Shaping a minibinder against a protein adenylyltransferase

The starting design is a 63-residue minibinder that lays its first and third helices against a protein adenylyltransferase from Eubacteriales, possibly one domain of it. All structures and binding effects here are computed predictions, not measurements.

Target: MFSKYDVYTTVQSLYCYPDSDVLKNKLNIRDRNELKQAEEEITSLKQYMLMESPIKGRFSKTQLMNIHRFLFEDIYPFAGHIRREQISKGDTMFYPPHLIGQELDKVFAKLHSEKMLHETDRKCQIEYLSYIMSELNIIHPFREGNGRSIRELIRCMALHYGFTLDWSCVDRDTMLDAAVKSVVDDRAFCDVIVECVVEGYGITIPPRFSAFQRPPHLCCSFHLPSLRSDLCCLKLCACRSAAVRPPSYRRTSVRR

Starting binder: SYIAVLVKILIKLVKLKLKQIDDKGSEKAKKYKEILKIAEKMLKDGDDDEEIFKKLFKMEMNV

Structure prediction before any mutation:
Amino acid sequence: MFSKYDVYTTVQSLYCYPDSDVLKNKLNIRDRNELKQAEEEITSLKQYMLMESPIKGRFSKTQLMNIHRFLFEDIYPFAGHIRREQISKGDTMFYPPHLIGQELDKVFAKLHSEKMLHETDRKCQIEYLSYIMSELNIIHPFREGNGRSIRELIRCMALHYGFTLDWSCVDRDTMLDAAVKSVVDDRAFCDVIVECVVEGYGITIPPRFSAFQRPPHLCCSFHLPSLRSDLCCLKLCACRSAAVRPPSYRRTSVRR
Amino acid sequence: SYIAVLVKILIKLVKLKLKQIDDKGSEKAKKYKEILKIAEKMLKDGDDDEEIFKKLFKMEMNV
Repeated sequence: MFSKYDVYTTVQSLYCYPDSDVLKNKLNIRDRNELKQAEEEITSLKQYMLMESPIKGRFSKTQLMNIHRFLFEDIYPFAGHIRREQISKGDTMFYPPHLIGQELDKVFAKLHSEKMLHETDRKCQIEYLSYIMSELNIIHPFREGNGRSIRELIRCMALHYGFTLDWSCVDRDTMLDAAVKSVVDDRAFCDVIVECVVEGYGITIPPRFSAFQRPPHLCCSFHLPSLRSDLCCLKLCACRSAAVRPPSYRRTSVRR
Repeated sequence: SYIAVLVKILIKLVKLKLKQIDDKGSEKAKKYKEILKIAEKMLKDGDDDEEIFKKLFKMEMNV
């Protein structure tokens, strides 16, 4: 396994060992498959710990960074730190490193100024979760572990609304498809989030297994339609004024 | 069981954290050593995996 991100230049990544695509790590692992296995084991444990004791906060840049630090501090020296190199994946160029901090501040400032956390209607709550998830995903603040950290913050927001999300209810490919669509449509995660709602407020979910140990009967129904959506997939390059990302044109938006 | 796997991973993590401490006489190192001692005893005694995990998790949170 090699780094899943393209670096901006043809020179060696700041985060990888010399002449390698293996991330520098505290485990002194130089084999990509061995590092992937160790990372999955440790993060599965850390995710279970977070189900028992979530990281608290006011839904902020700091809370997102603290979640990332908790998940990855025993694996990567960059845990809890905003990345310092440009990354991309496929056709998506994520935010330039020098703008990440201020763009995160804008997302969380909007979350609070529009009082999204006070919403009581479940459909609107899910739309706000999808919106925040989409905005954080296109920023991509960390060198690695963006998906897991963002999903945990969204799970915490759902707990604040009074319901529980179990991310193991959707497979990896379904989640990746939604993430790609979210570049142009901030409602792209709504169907995935709906499929992951498991119980009402106050109900403890049984511990989730890693993908390699998940019993089939604990996996929510995989009768997921192929992310069927009324959304038109417009491939638009989103750019902020000082960022390389073009303006996002979304078919539907929960921004108010 | 799934919890039994998590107990094993937690023990591996504690061993790793202890190995990374330079001062093996430090209070932090002593706490990690105590976690490993209790883990070994509870596993030998055949204690319930969930009880082992809860005990070790609580101890690790206090390191």

The binder's hydrophobic side chains gather around Leu45, Tyr48 and Met49 on a target helix. Its Lys12 and Lys17 form salt bridges with target Glu41 and Asp74. All swaps are in the binder.

What does Tyr2Arg/Phe57Ser/Glu60Leu do? In helix 1, Tyr2 rests on target Tyr48; in helix 3, Phe57 covers target Met49 and Glu52, while Glu60 has no lasting partner. The mutant ranks far better and becomes the running best. The binder shifts, leaving Arg2 free, while Ser57, Leu60 and Met61 meet target Met49, and Met61 also reaches target Phe70. This broader hydrophobic patch may explain the gain, though no single swap can be credited.

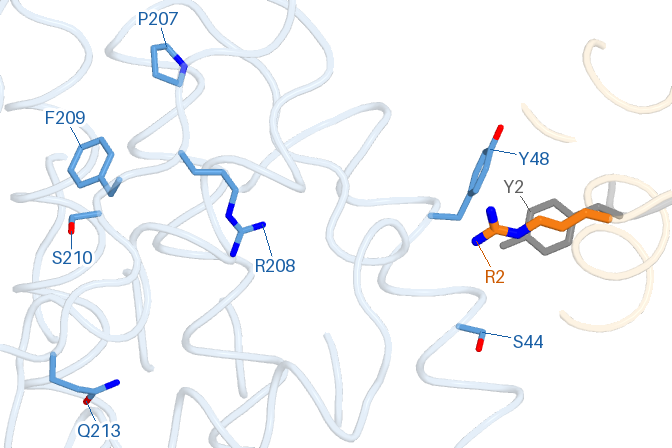
Tyr2Arg, with the old side chain gray, the new orange, and target residues including Ser44, Tyr48 and Phe209 blue. Here and below, any dashes link polar atoms that lie close in one sampled model; the text follows the consensus of the predictions, so the two can differ.

How does Ile21Val/Glu51Asp/Leu60Met fare? Loop residue Ile21 and helix 3's Glu51 lie off the interface, while Leu60 touches target Met49. It ranks worse. Met60 keeps that partner and the other two stay uninvolved, so the contacts leave the drop unexplained.

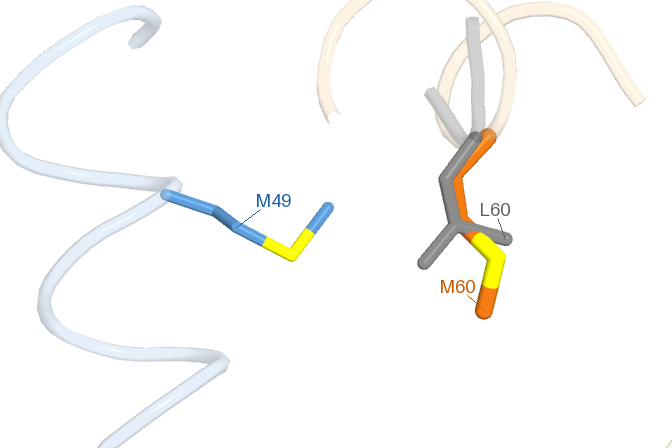
Leu60Met beside target Met49.

What about Leu10Phe/Lys54Leu? Helix 1's Leu10 sits against target Leu45, and helix 3's Lys54 grazes target Glu52. This pair ranks far worse. The binder docks differently, with Phe10 on target Phe209 and Leu54 unengaged. The ring may not fit where leucine does.

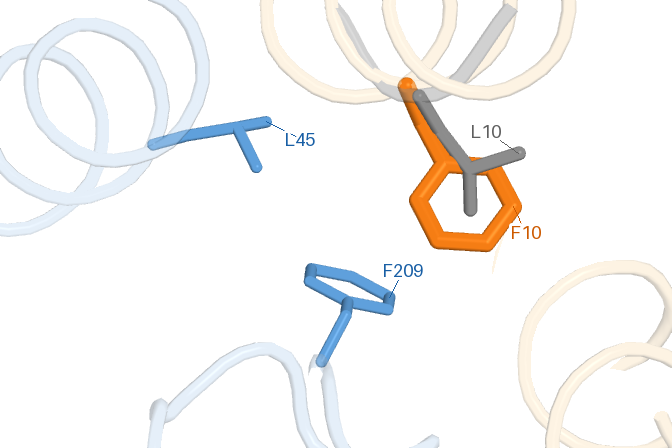
Leu10Phe with target Leu45 and Phe209, the old binder overlaid on the new pose.

What follows from Leu6Phe/Leu13Tyr/Lys17Gly? Along helix 1, Leu6 meets target Leu45 and Tyr48, Leu13 meets target Leu45 and Asp74, and Lys17 pairs with that aspartate. The result ranks far worse, and the binder cannot be placed reliably. Glycine removes a charge and tends to loosen helices, while the two rings may crowd the interface.

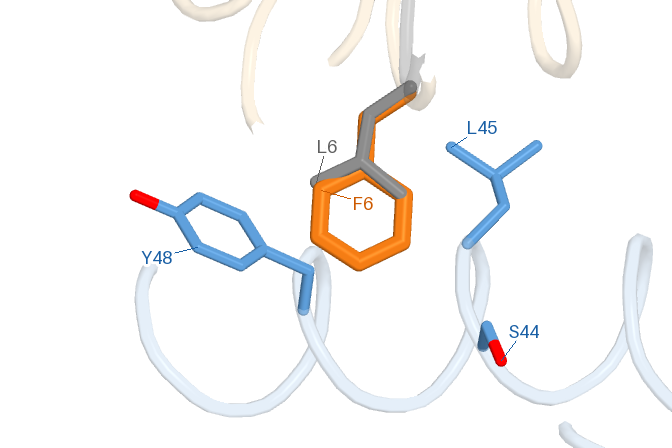
Leu6Phe laid onto the earlier pose, near target Ser44, Leu45 and Tyr48.

What happens with Leu10Ile alone, at helix 1's contact with target Leu45? The design ranks far worse. Ile10 still touches that leucine, so no lost partner explains it. Isoleucine branches nearer the backbone, which may suit the helix or the local fit less well.

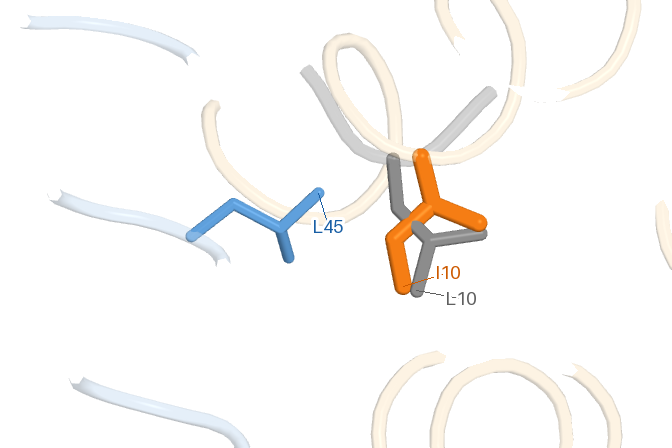
Leu10Ile beside target Leu45.

And Lys17Glu, at the salt bridge to target Asp74? It ranks far worse. The binder takes another pose, with Glu17 near the like charge of target Glu52. As a lone swap, it suggests that the acidic target Asp74 favors a positive partner.

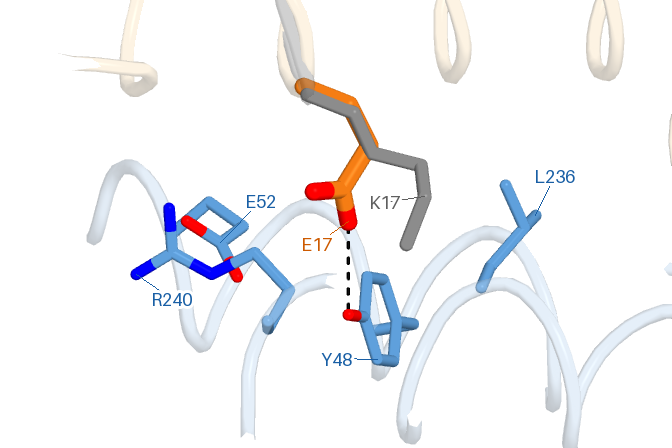
Lys17Glu with target Tyr48, Glu52 and Arg240, the old binder overlaid on the new pose.

Where does Leu6Asn/Lys17Val land? Leu6 lies across target Leu45 and Tyr48, and Lys17 bridges to target Asp74. The mutant ranks far worse, with no dependable placement. Putting a polar group on a hydrophobic surface while removing the charge probably weakens two of helix 1's footholds.

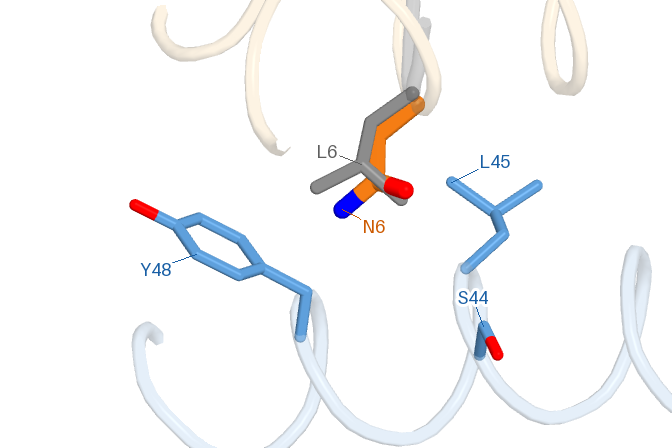
Leu6Asn laid onto the earlier pose, near target Ser44, Leu45 and Tyr48.

How does Arg2Met/Leu6Ile/Leu60Asn compare? Arg2 has no regular partner, Leu6 touches target Leu45 and Tyr48, and Leu60 touches target Met49. These swaps rank far worse. Ile6 keeps both partners, Met2 reaches target Tyr48 and Leu13 adds target Ile42. However, Ser57, Asn60 and Met61 all let go of target Met49, and Met61 leaves target Phe70. Polar asparagine plausibly unsettles helix 3's hydrophobic patch.

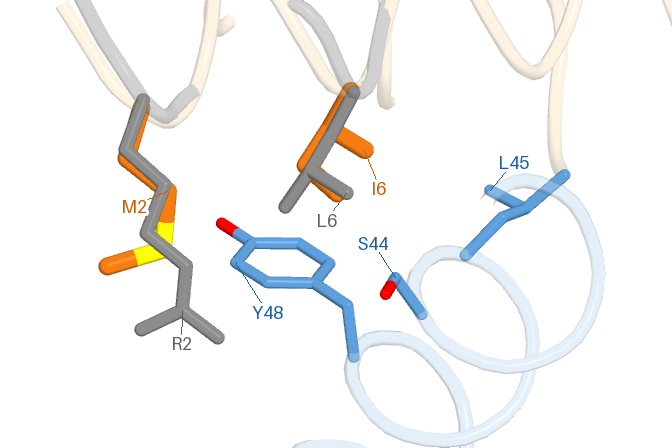
Leu6Ile and Arg2Met with target Ser44, Leu45 and Tyr48.

What comes of Lys12Tyr/Met61Thr? Helix 1's Lys12 pairs with target Glu41, and helix 3's Met61 spans target Met49 and Phe70. The combination ranks far worse. Tyr12 only brushes target Leu27 and Ile42, and the shorter Thr61 hardly reaches target Met49. Such glancing contacts seem a poor exchange for a salt bridge and methionine's reach.

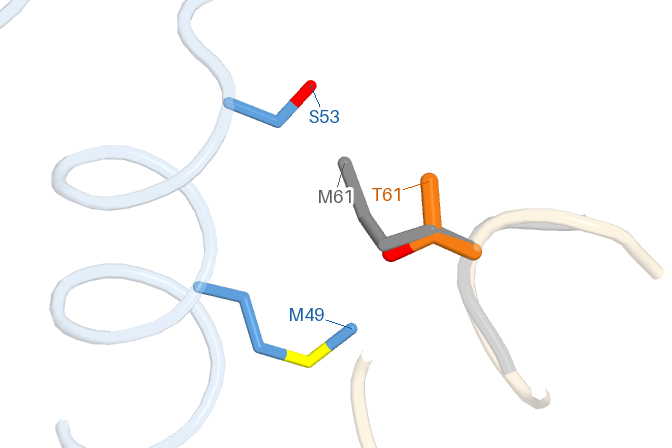
Met61Thr with target Met49 and Ser53, the old binder overlaid on the new pose.

What is the effect of Arg2Glu/Leu13Tyr/Gln20Phe? In helix 1, Arg2 is free, Leu13 touches target Leu45 and Asp74, and Gln20 hydrogen-bonds to target Lys26's backbone. This mutant ranks far worse. Tyr13 contacts target Ile42, Leu45 and Lys46 and hydrogen-bonds to Asp74, Phe20 meets target Leu27, and Glu2 skims target Arg214 and Pro215. But the binder shifts, parting Ile3, Leu6 and Ser57 from target Tyr48, Leu45 and Met49 respectively. Those losses and the missing backbone bond may outweigh the additions.

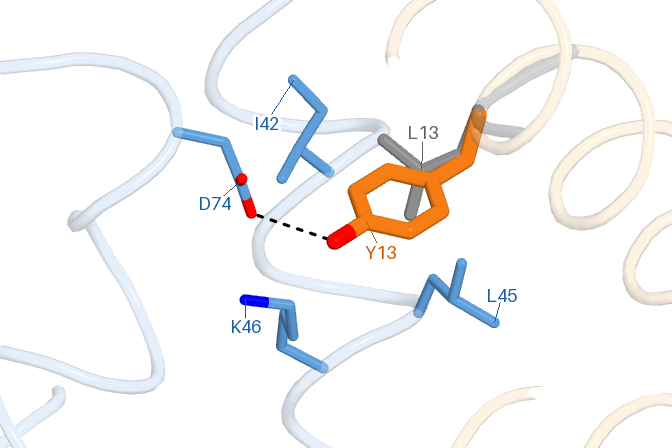
Leu13Tyr with target Ile42, Leu45, Lys46 and Asp74, the old binder overlaid on the new pose.

How about Lys12Tyr/Ser57Phe/Leu60Tyr? Lys12 bridges to target Glu41, while Ser57 and Leu60 share target Met49. It ranks worse. In a different pose, Tyr12 lies against target Ile42, Phe222, Leu224 and Leu227 and hydrogen-bonds to Pro225's backbone. Phe57 covers target Tyr48, Met49 and Glu52, with Tyr60 also on that methionine. The extra aromatic packing may not repay the lost salt bridge.

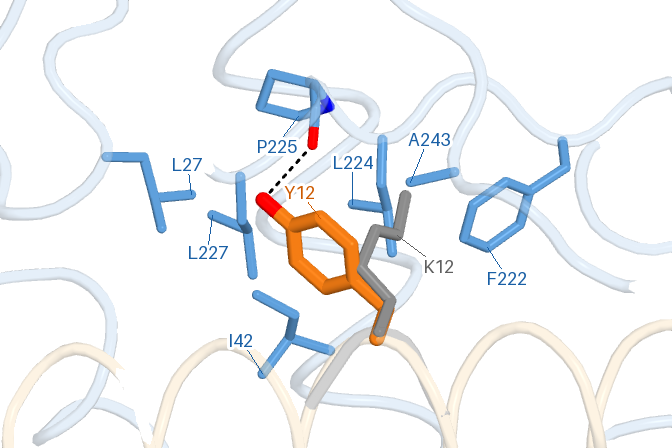
Lys12Tyr with target Ile42, Phe222, Leu224, Pro225 and Leu227, the old binder overlaid on the new pose.

What does Leu10Val/Lys54His bring? Leu10 rests on target Leu45, and Lys54 just reaches target Glu52. The design ranks far worse. Both contacts persist and offer no clear explanation, though valine, like isoleucine, branches near the backbone and may fit position 10 poorly.

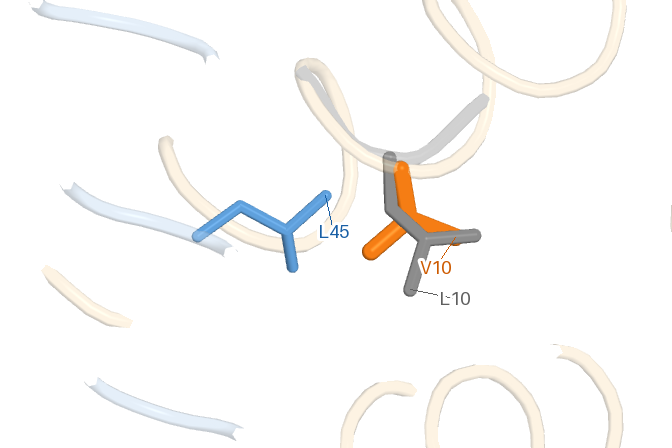
Leu10Val with target Leu45, the old binder overlaid on the new pose.

What happens with Ile3Phe, where helix 1 touches target Tyr48? It ranks better and becomes the running best. Phe3 has no lasting target contact, but Arg2 now lies against target Tyr48 and hydrogen-bonds to it. Leu6 loses target Leu45, and Ser57 loses target Met49. The benefit appears indirect, perhaps from a small reseating of the helix.

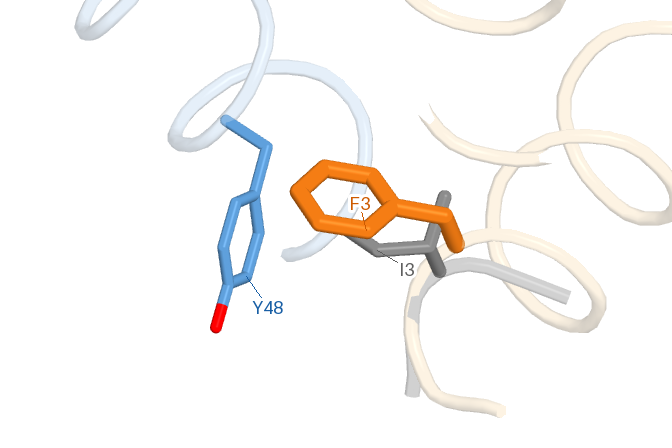
Ile3Phe near target Tyr48.

How does Ile9Leu/Leu10Lys fare? Both helix 1 residues touch target Leu45, and Ile9 also meets target Glu41. The pair ranks worse. The binder settles differently, with Leu9 on target Leu45, Lys46 and Met49, and Lys10 still on that leucine. Lysine's carbon chain may replace some packing, while its charge probably suits this spot poorly.

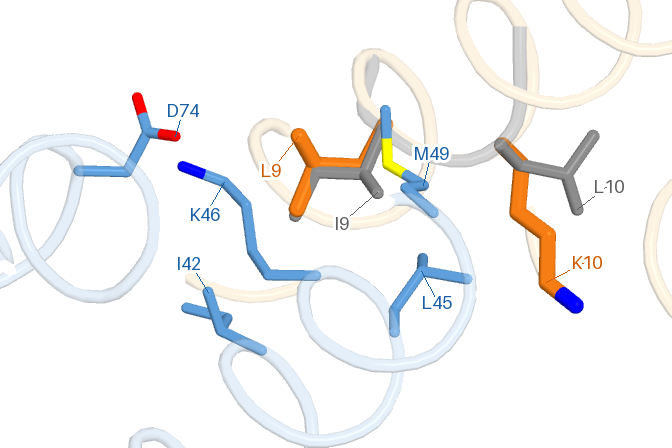
Ile9Leu/Leu10Lys with target Leu45, Lys46 and Met49, the old binder overlaid on the new pose.

Where does Gln20Lys/Phe53Ile land? Gln20 hydrogen-bonds to target Lys26's backbone, and helix 3's Phe53 covers target Leu45, Tyr48 and Met49. Ranking better, this mutant becomes the running best. Lys20 keeps the backbone bond, while Ile53 retains only target Tyr48. Leu6 gains target Ser44 and Leu45 and Ser57 gains target Tyr48, as Arg2 leaves that tyrosine and Leu13 leaves target Leu45. The smaller Ile53 may let its neighbors settle closer, though either swap could be responsible.

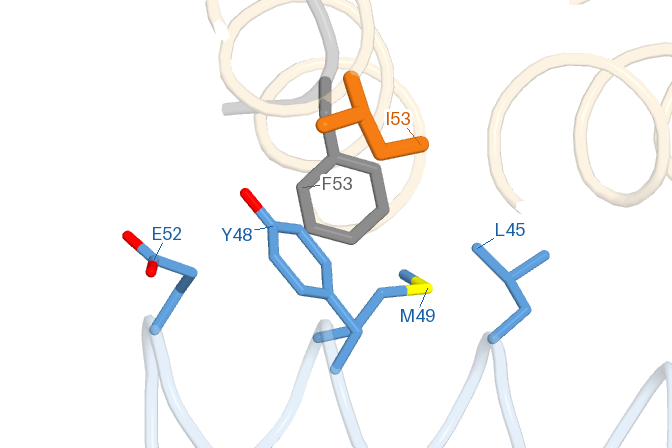
Phe53Ile with target Leu45, Tyr48, Met49 and Glu52.

What about Arg2Ile/Leu10Glu? Arg2 is unengaged again, and Leu10 lies on target Leu45. The mutant ranks far worse. The binder relocates, putting Ile2 on target Ala38 and Glu10 on target Phe212. The cost of burying a carboxylate against leucine may disfavor the earlier pose.

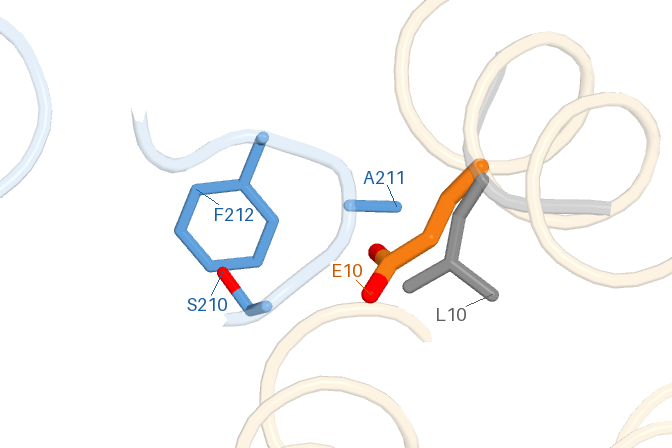
Leu10Glu with target Ser210, Ala211 and Phe212, the old binder overlaid on the new pose.

Which design leads overall? The one carrying Tyr2Arg/Ile3Phe/Gln20Lys/Phe53Ile/Phe57Ser/Glu60Leu, which ranks far better than the start and has a confidently predicted interface.

Final binder: SRFAVLVKILIKLVKLKLKKIDDKGSEKAKKYKEILKIAEKMLKDGDDDEEIIKKLSKMLMNV

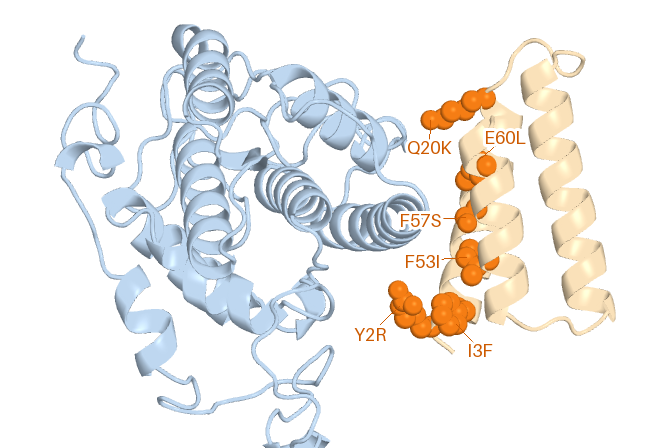
The final complex, with the target pale blue, the binder pale orange and side chains that differ from the start as orange spheres.

What does this target want from a binder? The predictions favor aliphatic side chains along helix 1: Leu6, Ile9 and especially Leu10 around target Leu45. They also favor Lys12 opposite target Glu41, Leu13 and Lys17 at target Asp74, and a hydrogen-bond donor at position 20 for target Lys26's backbone. On helix 3, they favor modestly sized Ile53 and Ser57 against target Tyr48, and hydrophobic Leu60 and Met61 over target Met49, with Met61 extending to target Phe70.

The clearest things to avoid, each shown by a lone swap, are isoleucine at binder position 10 and a negative charge at 17. Combined swaps also argue against other replacements of Leu10, polar residues at 6, 60 or 61, and aromatic rings at 6, 12 or 13, even where they add contacts.